A leucine in a loop, hemmed in by glutamates and an aspartate, is the most distinctive residue of this site on cytolethal distending toxin C, a subunit of a bacterial toxin. Nearby strands add more hydrophobic side chains, and the surrounding loops carry more acids.

Target sequence: MKKIITLFFMFITLAFATPTGDLKDFTEMVSIRSLETGIFLSAFRDTSKDPIDQNWNIKEIVLSDELKQKDKLADELPFGYVQFTNPKESDLCLAILEDGTFGAKSCQDDLKDGKLETVFSIMPTTTSAVQIRSLVLESDECIVTFFNPNIPIQKRFGIAPCTLDPIFFAEVNELMIITPPLTAATPLE

Starting design, a helical minibinder of 65 residues: SAEEIRQAFKDFLGENVGDPDLNRITFMHKKEFVEALDAGASDEELQAIFDQFKQAVAAYRAAQQ

Computed backbone of the complex, before any changes:
């Protein structure tokens, strides 16, 4: 009777274990869009016509103590860190490159080199939109859009100082929304 | 002071986000400023970096006309 009860308890525990991998694949891919323009943020706009490449997986990461010290706002803004990975290549991350342009690089190499070009902190607001703070410089800059009618709308992304004072409203140009992904529909030109 | 220069730099940077080329100029100069600040640069060196940044923005804007 004692052995039967133990076996039954272990069987119930194993039967309720959730499968891994499959659920993550369907729930992790998102589009990141400017609240100001509705245009998606991508590192592959000019190099891929595959809609899947225009989406991201959001990978939560833990920085080493050494790397975390590079976040001068870590104590004030304890929202954790993420990398945005390509859905088809998990070591390919959104990056703010050395020349200040948006591109892609190895997620692992960036952490090893300590440049933190691929490391961001998603900061909640009082809305469903977020600020996406970069650690690449002084840890106080956010992904923004800017208004310039002479530039194609899809190229109006940059970085600028975050609005961090809770008394001031974040400008619409520094607000991003995380939306359902672009699907494998037939691409248009 | 270094903090006053840093704040003025930050304020000026925020006023000058307007296109990809301008954003690249602001990024590169802030990178230089942050590296110098972390290395313990003097107030005079920090101010010189900021002055060069202001000059680069002014030159860019003049070339746009």
């Amino acid at each position: 009777m004692k052995k039967i009860i133990t076996l039954f308890f272990m069987f119930i525990t194993l039967a309720f274990a959730t499968p891994t991998g499959d659920l993550k694949d369907f729930t992790e891919m998102v589009s990141i869009r400017s609240l100001e323009t509705g245009i998606f943020l991508s590192a592959f706009r000019d190099t891929s016509k595959d809609p899947i490449d225009q989406n991201w997986n959001i990978k939560e990461i833990v920085l080493s103590d050494e790397l975390k010290q590079k976040d001068k706002l870590a104590d004030e803004l304890p929202f954790g860190y993420v990398q945005f990975t390509n859905p088809k290549e998990s070591d390919l991350c959104l990056a703010i490159l050395e020349d200040g342009t948006f591109g892609a690089k190895s997620c692992q190499d960036d952490l090893k080199d300590g440049k933190l070009e691929t490391v961001f902190s998603i900061m909640p607001t009082t809305t469903s939109a977020v600020q996406i703070r970069s650690l690449v410089l002084e840890s106080d800059e956010c992904i923004v859009t800017f208004f310039n009618p002479n530039i194609p709308i899809q190229k109006r992304f940059g970085i600028a100082p975050c609005t961090l004072d809770p008394i001031f409203f974040a400008e619409v140009n520094e607000l991003m929304i995380i939306t359902p992904p672009l699907t494998a529909a037939t691409p248009l030109e | 002071s270094a903090e006053e220069i840093r704040q003025a730099f930050k304020d000026f940077l925020g006023e000058n986000v307007g296109d990809p080329d301008l954003n690249r100029i602001t990024f590169m100069h802030k990178k230089e400023f942050v590296e110098a600040l972390d290395a313990g640069a003097s107030d005079e060196e920090l101010q010189a970096i900021f002055d060069q940044f202001k000059q680069a923005v002014a030159a860019y804007r003049a070339a746009q006309q």

All structures and changes in binding described here came from computational predictions of the interface, and none was measured. Each trial was made on the incumbent, meaning the best design up to that point, and compared with it.

## Trial 1: F27→Q

F27→Q, in the binder's second helix, was predicted to bind far more weakly. The phenylalanine had rested against target I96, V136, L137 and I159, along with E98 and G100. With glutamine there, the binder could no longer be placed reliably. A polar amide is a poor substitute for an aromatic ring among such greasy neighbours, so the change probably removed a hydrophobic anchor. F27 stayed.

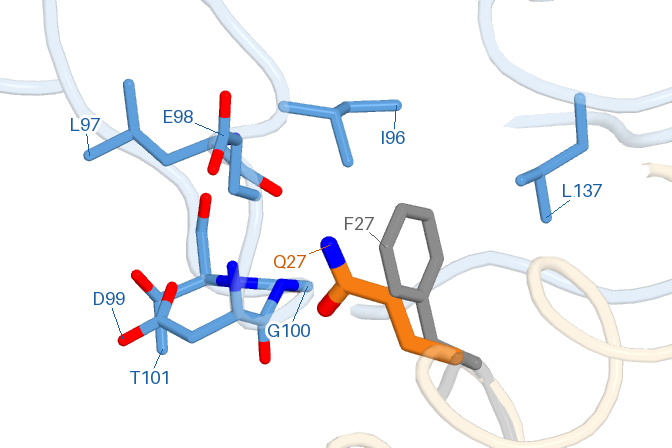
F27→Q laid onto the earlier pose, with the old side chain in gray, the new one in orange, and target residues including I96, E98, G100 and L137 in blue. In every panel, a dashed line is a polar contact in that particular model; a bond that most other predictions lack is treated as absent in the text.

## Trial 2: D19→F

With D19→F, in the loop just before helix 2, predicted affinity fell sharply. The aspartate had touched target I151, and a hydrophobic replacement might seem a natural match, but the variant had no dependable binding pose. The old contact does not explain so large a loss. Aspartate often caps the start of a helix, so the damage may have been to the binder's own shape. The change was discarded.

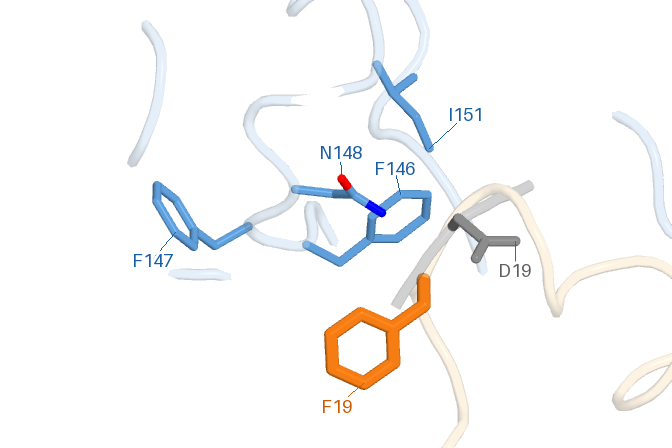
D19→F laid onto the earlier pose, near target F146, F147, N148 and I151.

## Trial 3: K31→N

The predicted effect of K31→N, in helix 2, was strongly negative. Lysine had lain against target L137, while the asparagine variant did not settle into a convincing complex. Lysine offers a run of methylene groups for a leucine to lean on, plus a positive tip suited to acidic surroundings. Asparagine has neither and is also less comfortable in a helix, any of which could have mattered. The starting design remained the incumbent.

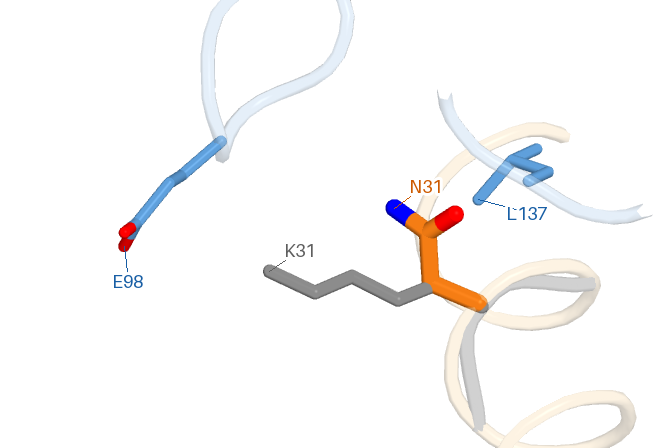
K31→N laid onto the earlier pose, beside target E98 and L137.

## Trial 4: T26→A

T26→A, also in helix 2, ranked higher. Neither residue made a lasting contact with the target, so the contacts offer no direct explanation. Alanine favors a helix more than β-branched threonine does, and it may have steadied the segment carrying the neighbouring F27. This variant became the incumbent.

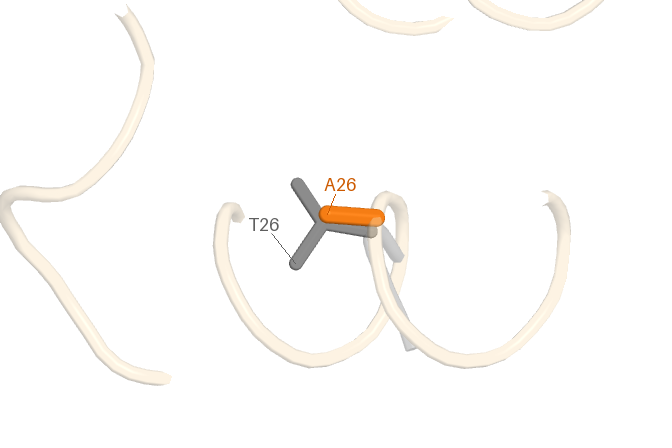
T26→A, with no target residue close enough to be drawn.

## Trial 5: N23→G

Predicted affinity was much lower after N23→G, early in helix 2. In the incumbent, the asparagine sat against target F146 and G158 and formed a hydrogen bond to the backbone of I159. The glycine variant yielded no trustworthy pose. Removing the side chain takes away both the packing and the hydrogen bond, and glycine tends to loosen helices as well, so the trial could not separate these causes. N23 was retained.

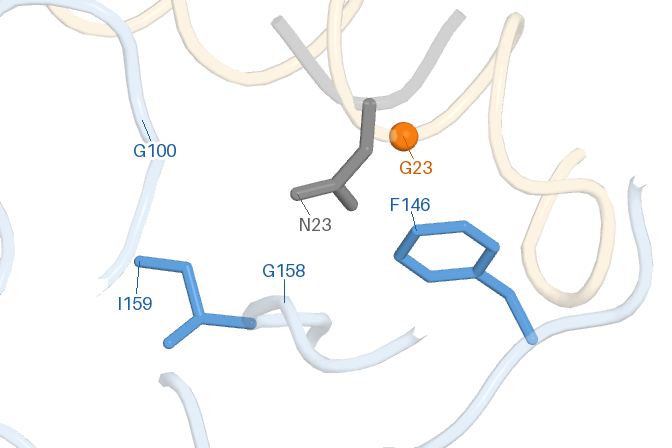
N23→G, with target G100, F146, G158 and I159.

## Trial 6: R24→K

R24→K, at the next position along helix 2, ranked far lower. Arginine had only grazed target D99 and T101, and lysine still packed against D99. The losses appeared elsewhere: binder P20 left target F146, N23 lost its hydrogen bond to the I159 backbone, and binder K30 lost its salt bridge with E138. This suggests that the binder shifted on the site, although the local contacts do not show why. Preserving the charge was not enough, and arginine stayed.

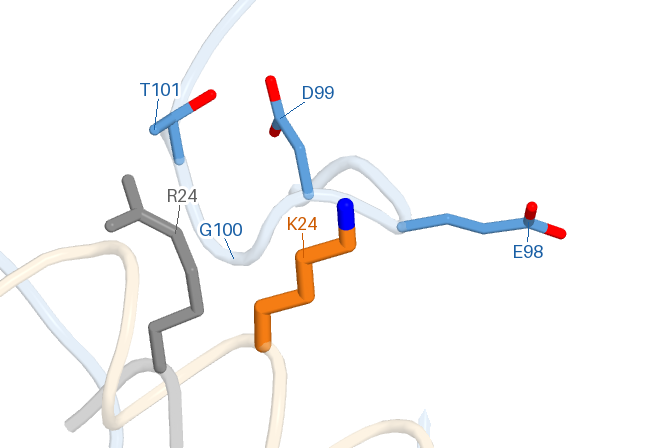
R24→K, with target E98, D99, G100 and T101.

## Trial 7: K30→E

For K30→E, in helix 2, predicted affinity dropped steeply. Lysine had packed against target L137, E138 and E141 and formed salt bridges with E138, D140 and E141. Glutamate kept the L137 contact but put a negative charge close to D140 and E141, making repulsion the likely cause. Binder D19 picked up a contact with I151, but N23 lost its bond to the I159 backbone and binder D38 lost its salt bridge with target K72. The incumbent stood.

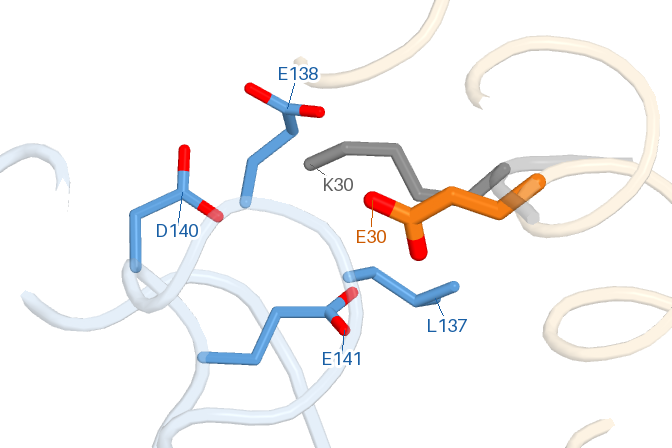
K30→E, with target L137, E138, D140 and E141.

## Trial 8: K30→Y + K31→R + E32→Q

The combination K30→Y + K31→R + E32→Q, at consecutive positions in helix 2, was predicted to bind more tightly. Tyrosine gave up the lysine's salt bridges, but packed against target L137 and E138 and formed a hydrogen bond to E141. At position 31, lysine had by this stage been pairing with target E98. Arginine paired with E117 instead, while keeping the contact with L137. Position 32 had no persistent target contact before or after.

Elsewhere, binder V17 gained contacts with target F146 and G158, and V34 with L137. Helix 1 lost some of its hold, as K10 and L13 left target P161 and R6 lost a salt bridge with D140.

No single change can be given the credit. Still, the result showed that position 30 could do without a positive charge, perhaps because tyrosine offers a ring to the leucine and a hydroxyl to the acids. All three changes were carried forward.

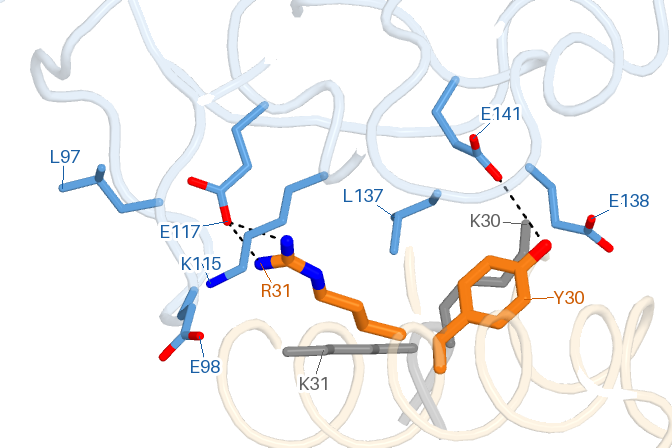
K30→Y and K31→R, with target residues including E98, E117, L137, E138 and E141.

## Trial 9: L37→N

Predicted affinity rose with L37→N, late in helix 2. The leucine had only brushed target E138, and asparagine made no stable contact at all. A polar side chain may suit the edge of this acidic patch better than a hydrophobic one, but no new interaction accounted for the gain. The variant took over as incumbent.

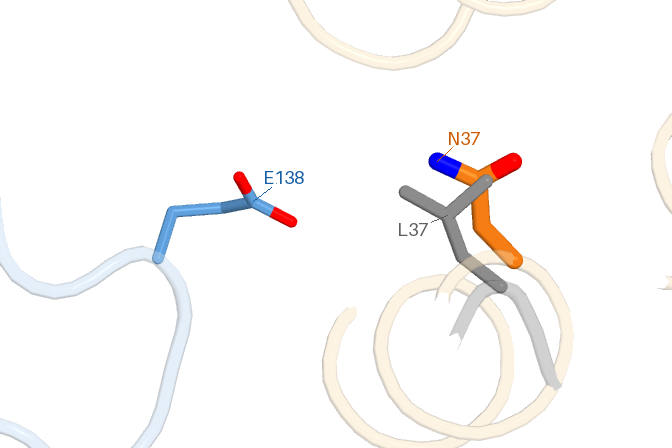
L37→N, near target E138.

## Trial 10: A62→E

A62→E, near the end of helix 3, left predicted affinity essentially unchanged. Neither alanine nor glutamate engaged the target. The added negative charge was presumably too far from the target's acids to matter, and the change was not kept.

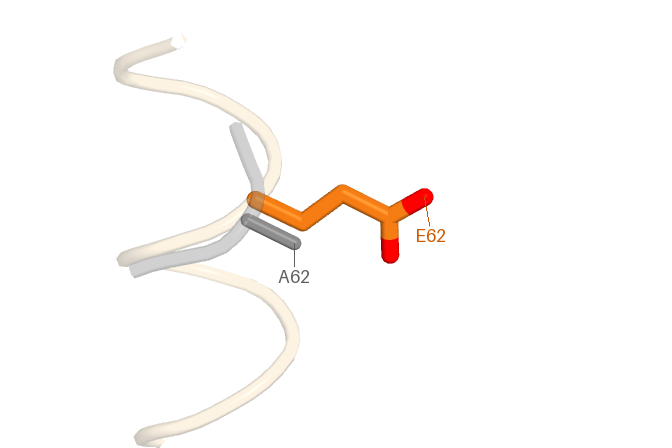
A62→E, with no target residue within drawing range.

## Trial 11: G18→A

G18→A, in the loop between helices 1 and 2, ranked about level with the incumbent. The backbone hydrogen bond to target N148 survived, and the new methyl group touched F146, while binder V17 lost its contact with V144. The small gain and loss may have cancelled out. Glycine remained in place.

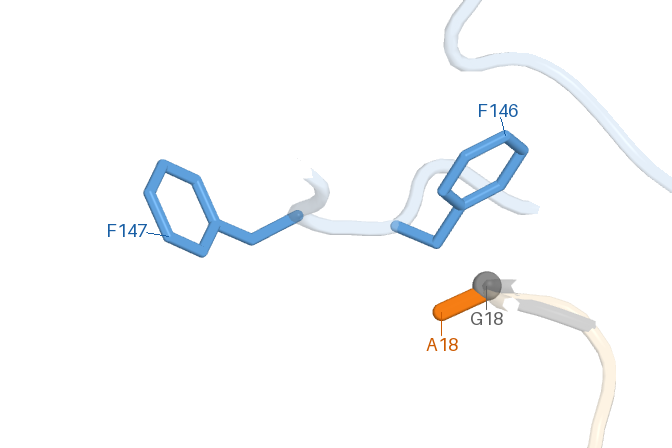
G18→A, beside target F146 and F147.

## Trial 12: V34→M

With V34→M, in helix 2, the design was predicted to bind more weakly. Both side chains packed against target L137 and E138, so the contacts alone do not explain the difference. The longer, more flexible methionine found no additional partner and may have fitted less neatly than compact valine, which was kept.

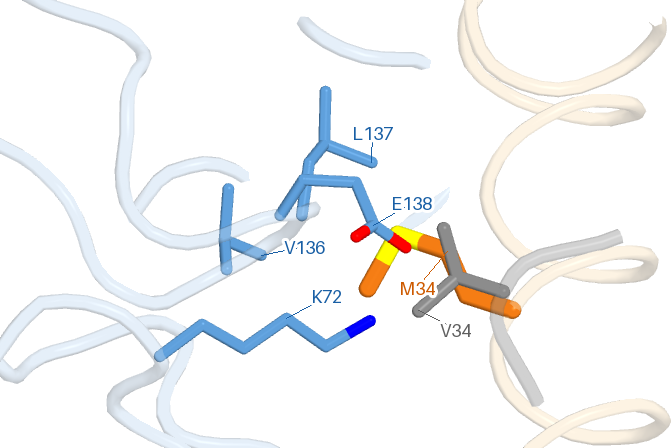
V34→M, with target K72, V136, L137 and E138.

## Trial 13: R31→F

R31→F, in helix 2, had a large negative predicted effect. Arginine had packed against target L137 and E117, forming a salt bridge with the latter. Phenylalanine touched E98, V136 and L137 but could not replace that charge pairing. Binder R24 gained a hydrogen bond to the D99 backbone, and V17 lost contact with V144.

Taken with the asparagine result, this suggests that position 31 needs both length and positive charge, and that hydrophobic contact with L137 is not sufficient. R31 stayed.

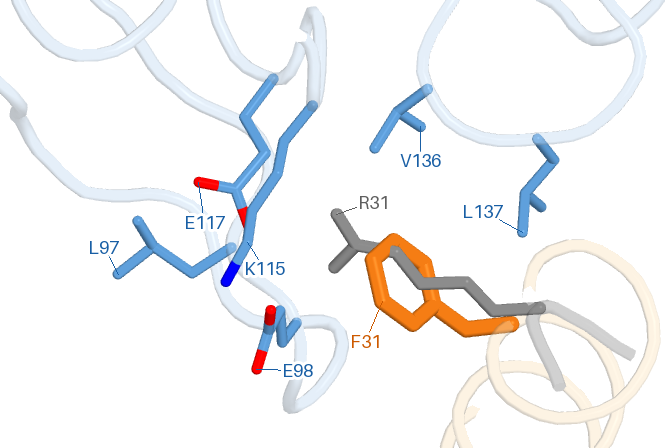
R31→F, with target residues including E98, E117, V136 and L137.

## Trial 14: F27→L

Predicted affinity was lower for F27→L, in helix 2. Leucine still reached target G100, L137 and I159, but lost the ring's contacts with I96, E98, D99 and V136. Binder V17 also came away from V144. Unlike glutamine, leucine preserved a pose and carried a milder penalty. The likely reading is that hydrophobicity does part of the job here and the ring's size and shape do the rest. The incumbent was unchanged.

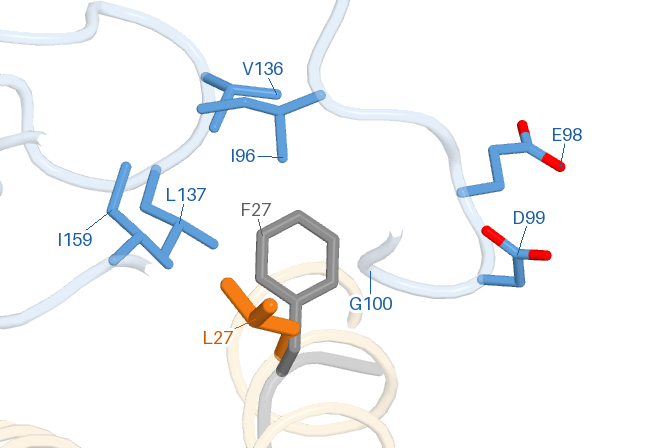
F27→L, with target residues including I96, G100, V136, L137 and I159.

## Trial 15: L13→Y

L13→Y, in helix 1, ranked lower. Leucine had made only glancing contact with target L137, E141 and I159, whereas tyrosine packed against L137, I159 and A160. However, binder R6 lost its packing against E138, V34 lost L137, and D38 came close to the like-charged E138. The bulkier ring may have improved its own contacts by nudging the rest of the binder out of position. It was not adopted.

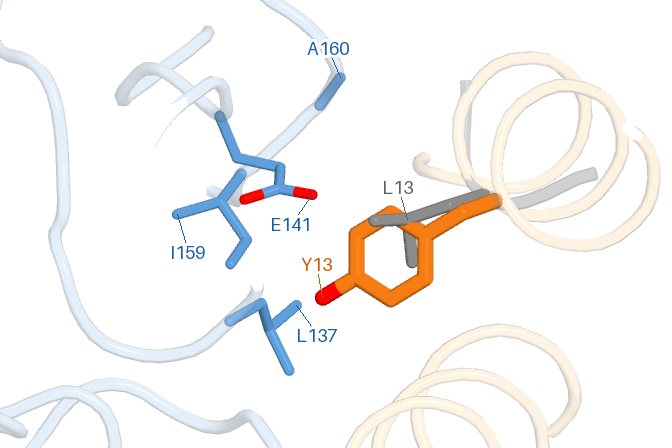
L13→Y, with target L137, E141, I159 and A160.

## The resulting design

The best design overall came from trial 9 and carried T26→A + K30→Y + K31→R + E32→Q + L37→N. It was predicted to bind far more tightly than the starting design, with a confidently modelled interface.

Final sequence: SAEEIRQAFKDFLGENVGDPDLNRIAFMHYRQFVEANDAGASDEELQAIFDQFKQAVAAYRAAQQ

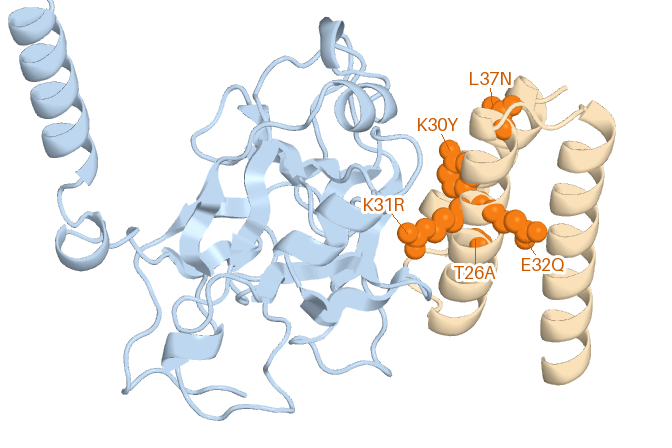
The whole final complex, with the target in pale blue, the binder in pale orange, and side chains that differ from the start as orange spheres.

## What this target wants

The predictions favor a helix that sets an aromatic ring, binder F27, among target I96, V136, L137 and I159. Around target L137, they favor a long, positive side chain at binder position 31 that can reach E98 or E117, and a compact valine at 34. Position 30 accommodated lysine or tyrosine, the latter tested only alongside other changes.

At the edges, the final model paired binder R6 with target E138, K10 with D140, and D38 with K72. Binder V17 lay against V144, F146 and G158, the G18 backbone bonded to N148, P20 met I151, and R24 and M28 met D99. Of these, only positions 18 and 24 were varied. The predictions also favor keeping D19, N23 and R24, although D19 and N23 were not among the final model's steady contacts. Alanine at 26 and asparagine at 37 helped without engaging the target.

The changes to avoid, by these predictions, are a smaller or polar residue at 27, an acid at 30, loss of the positive side chain at 31, and extra bulk at 13 or 34. New contacts at a single position did not help when others were lost in exchange.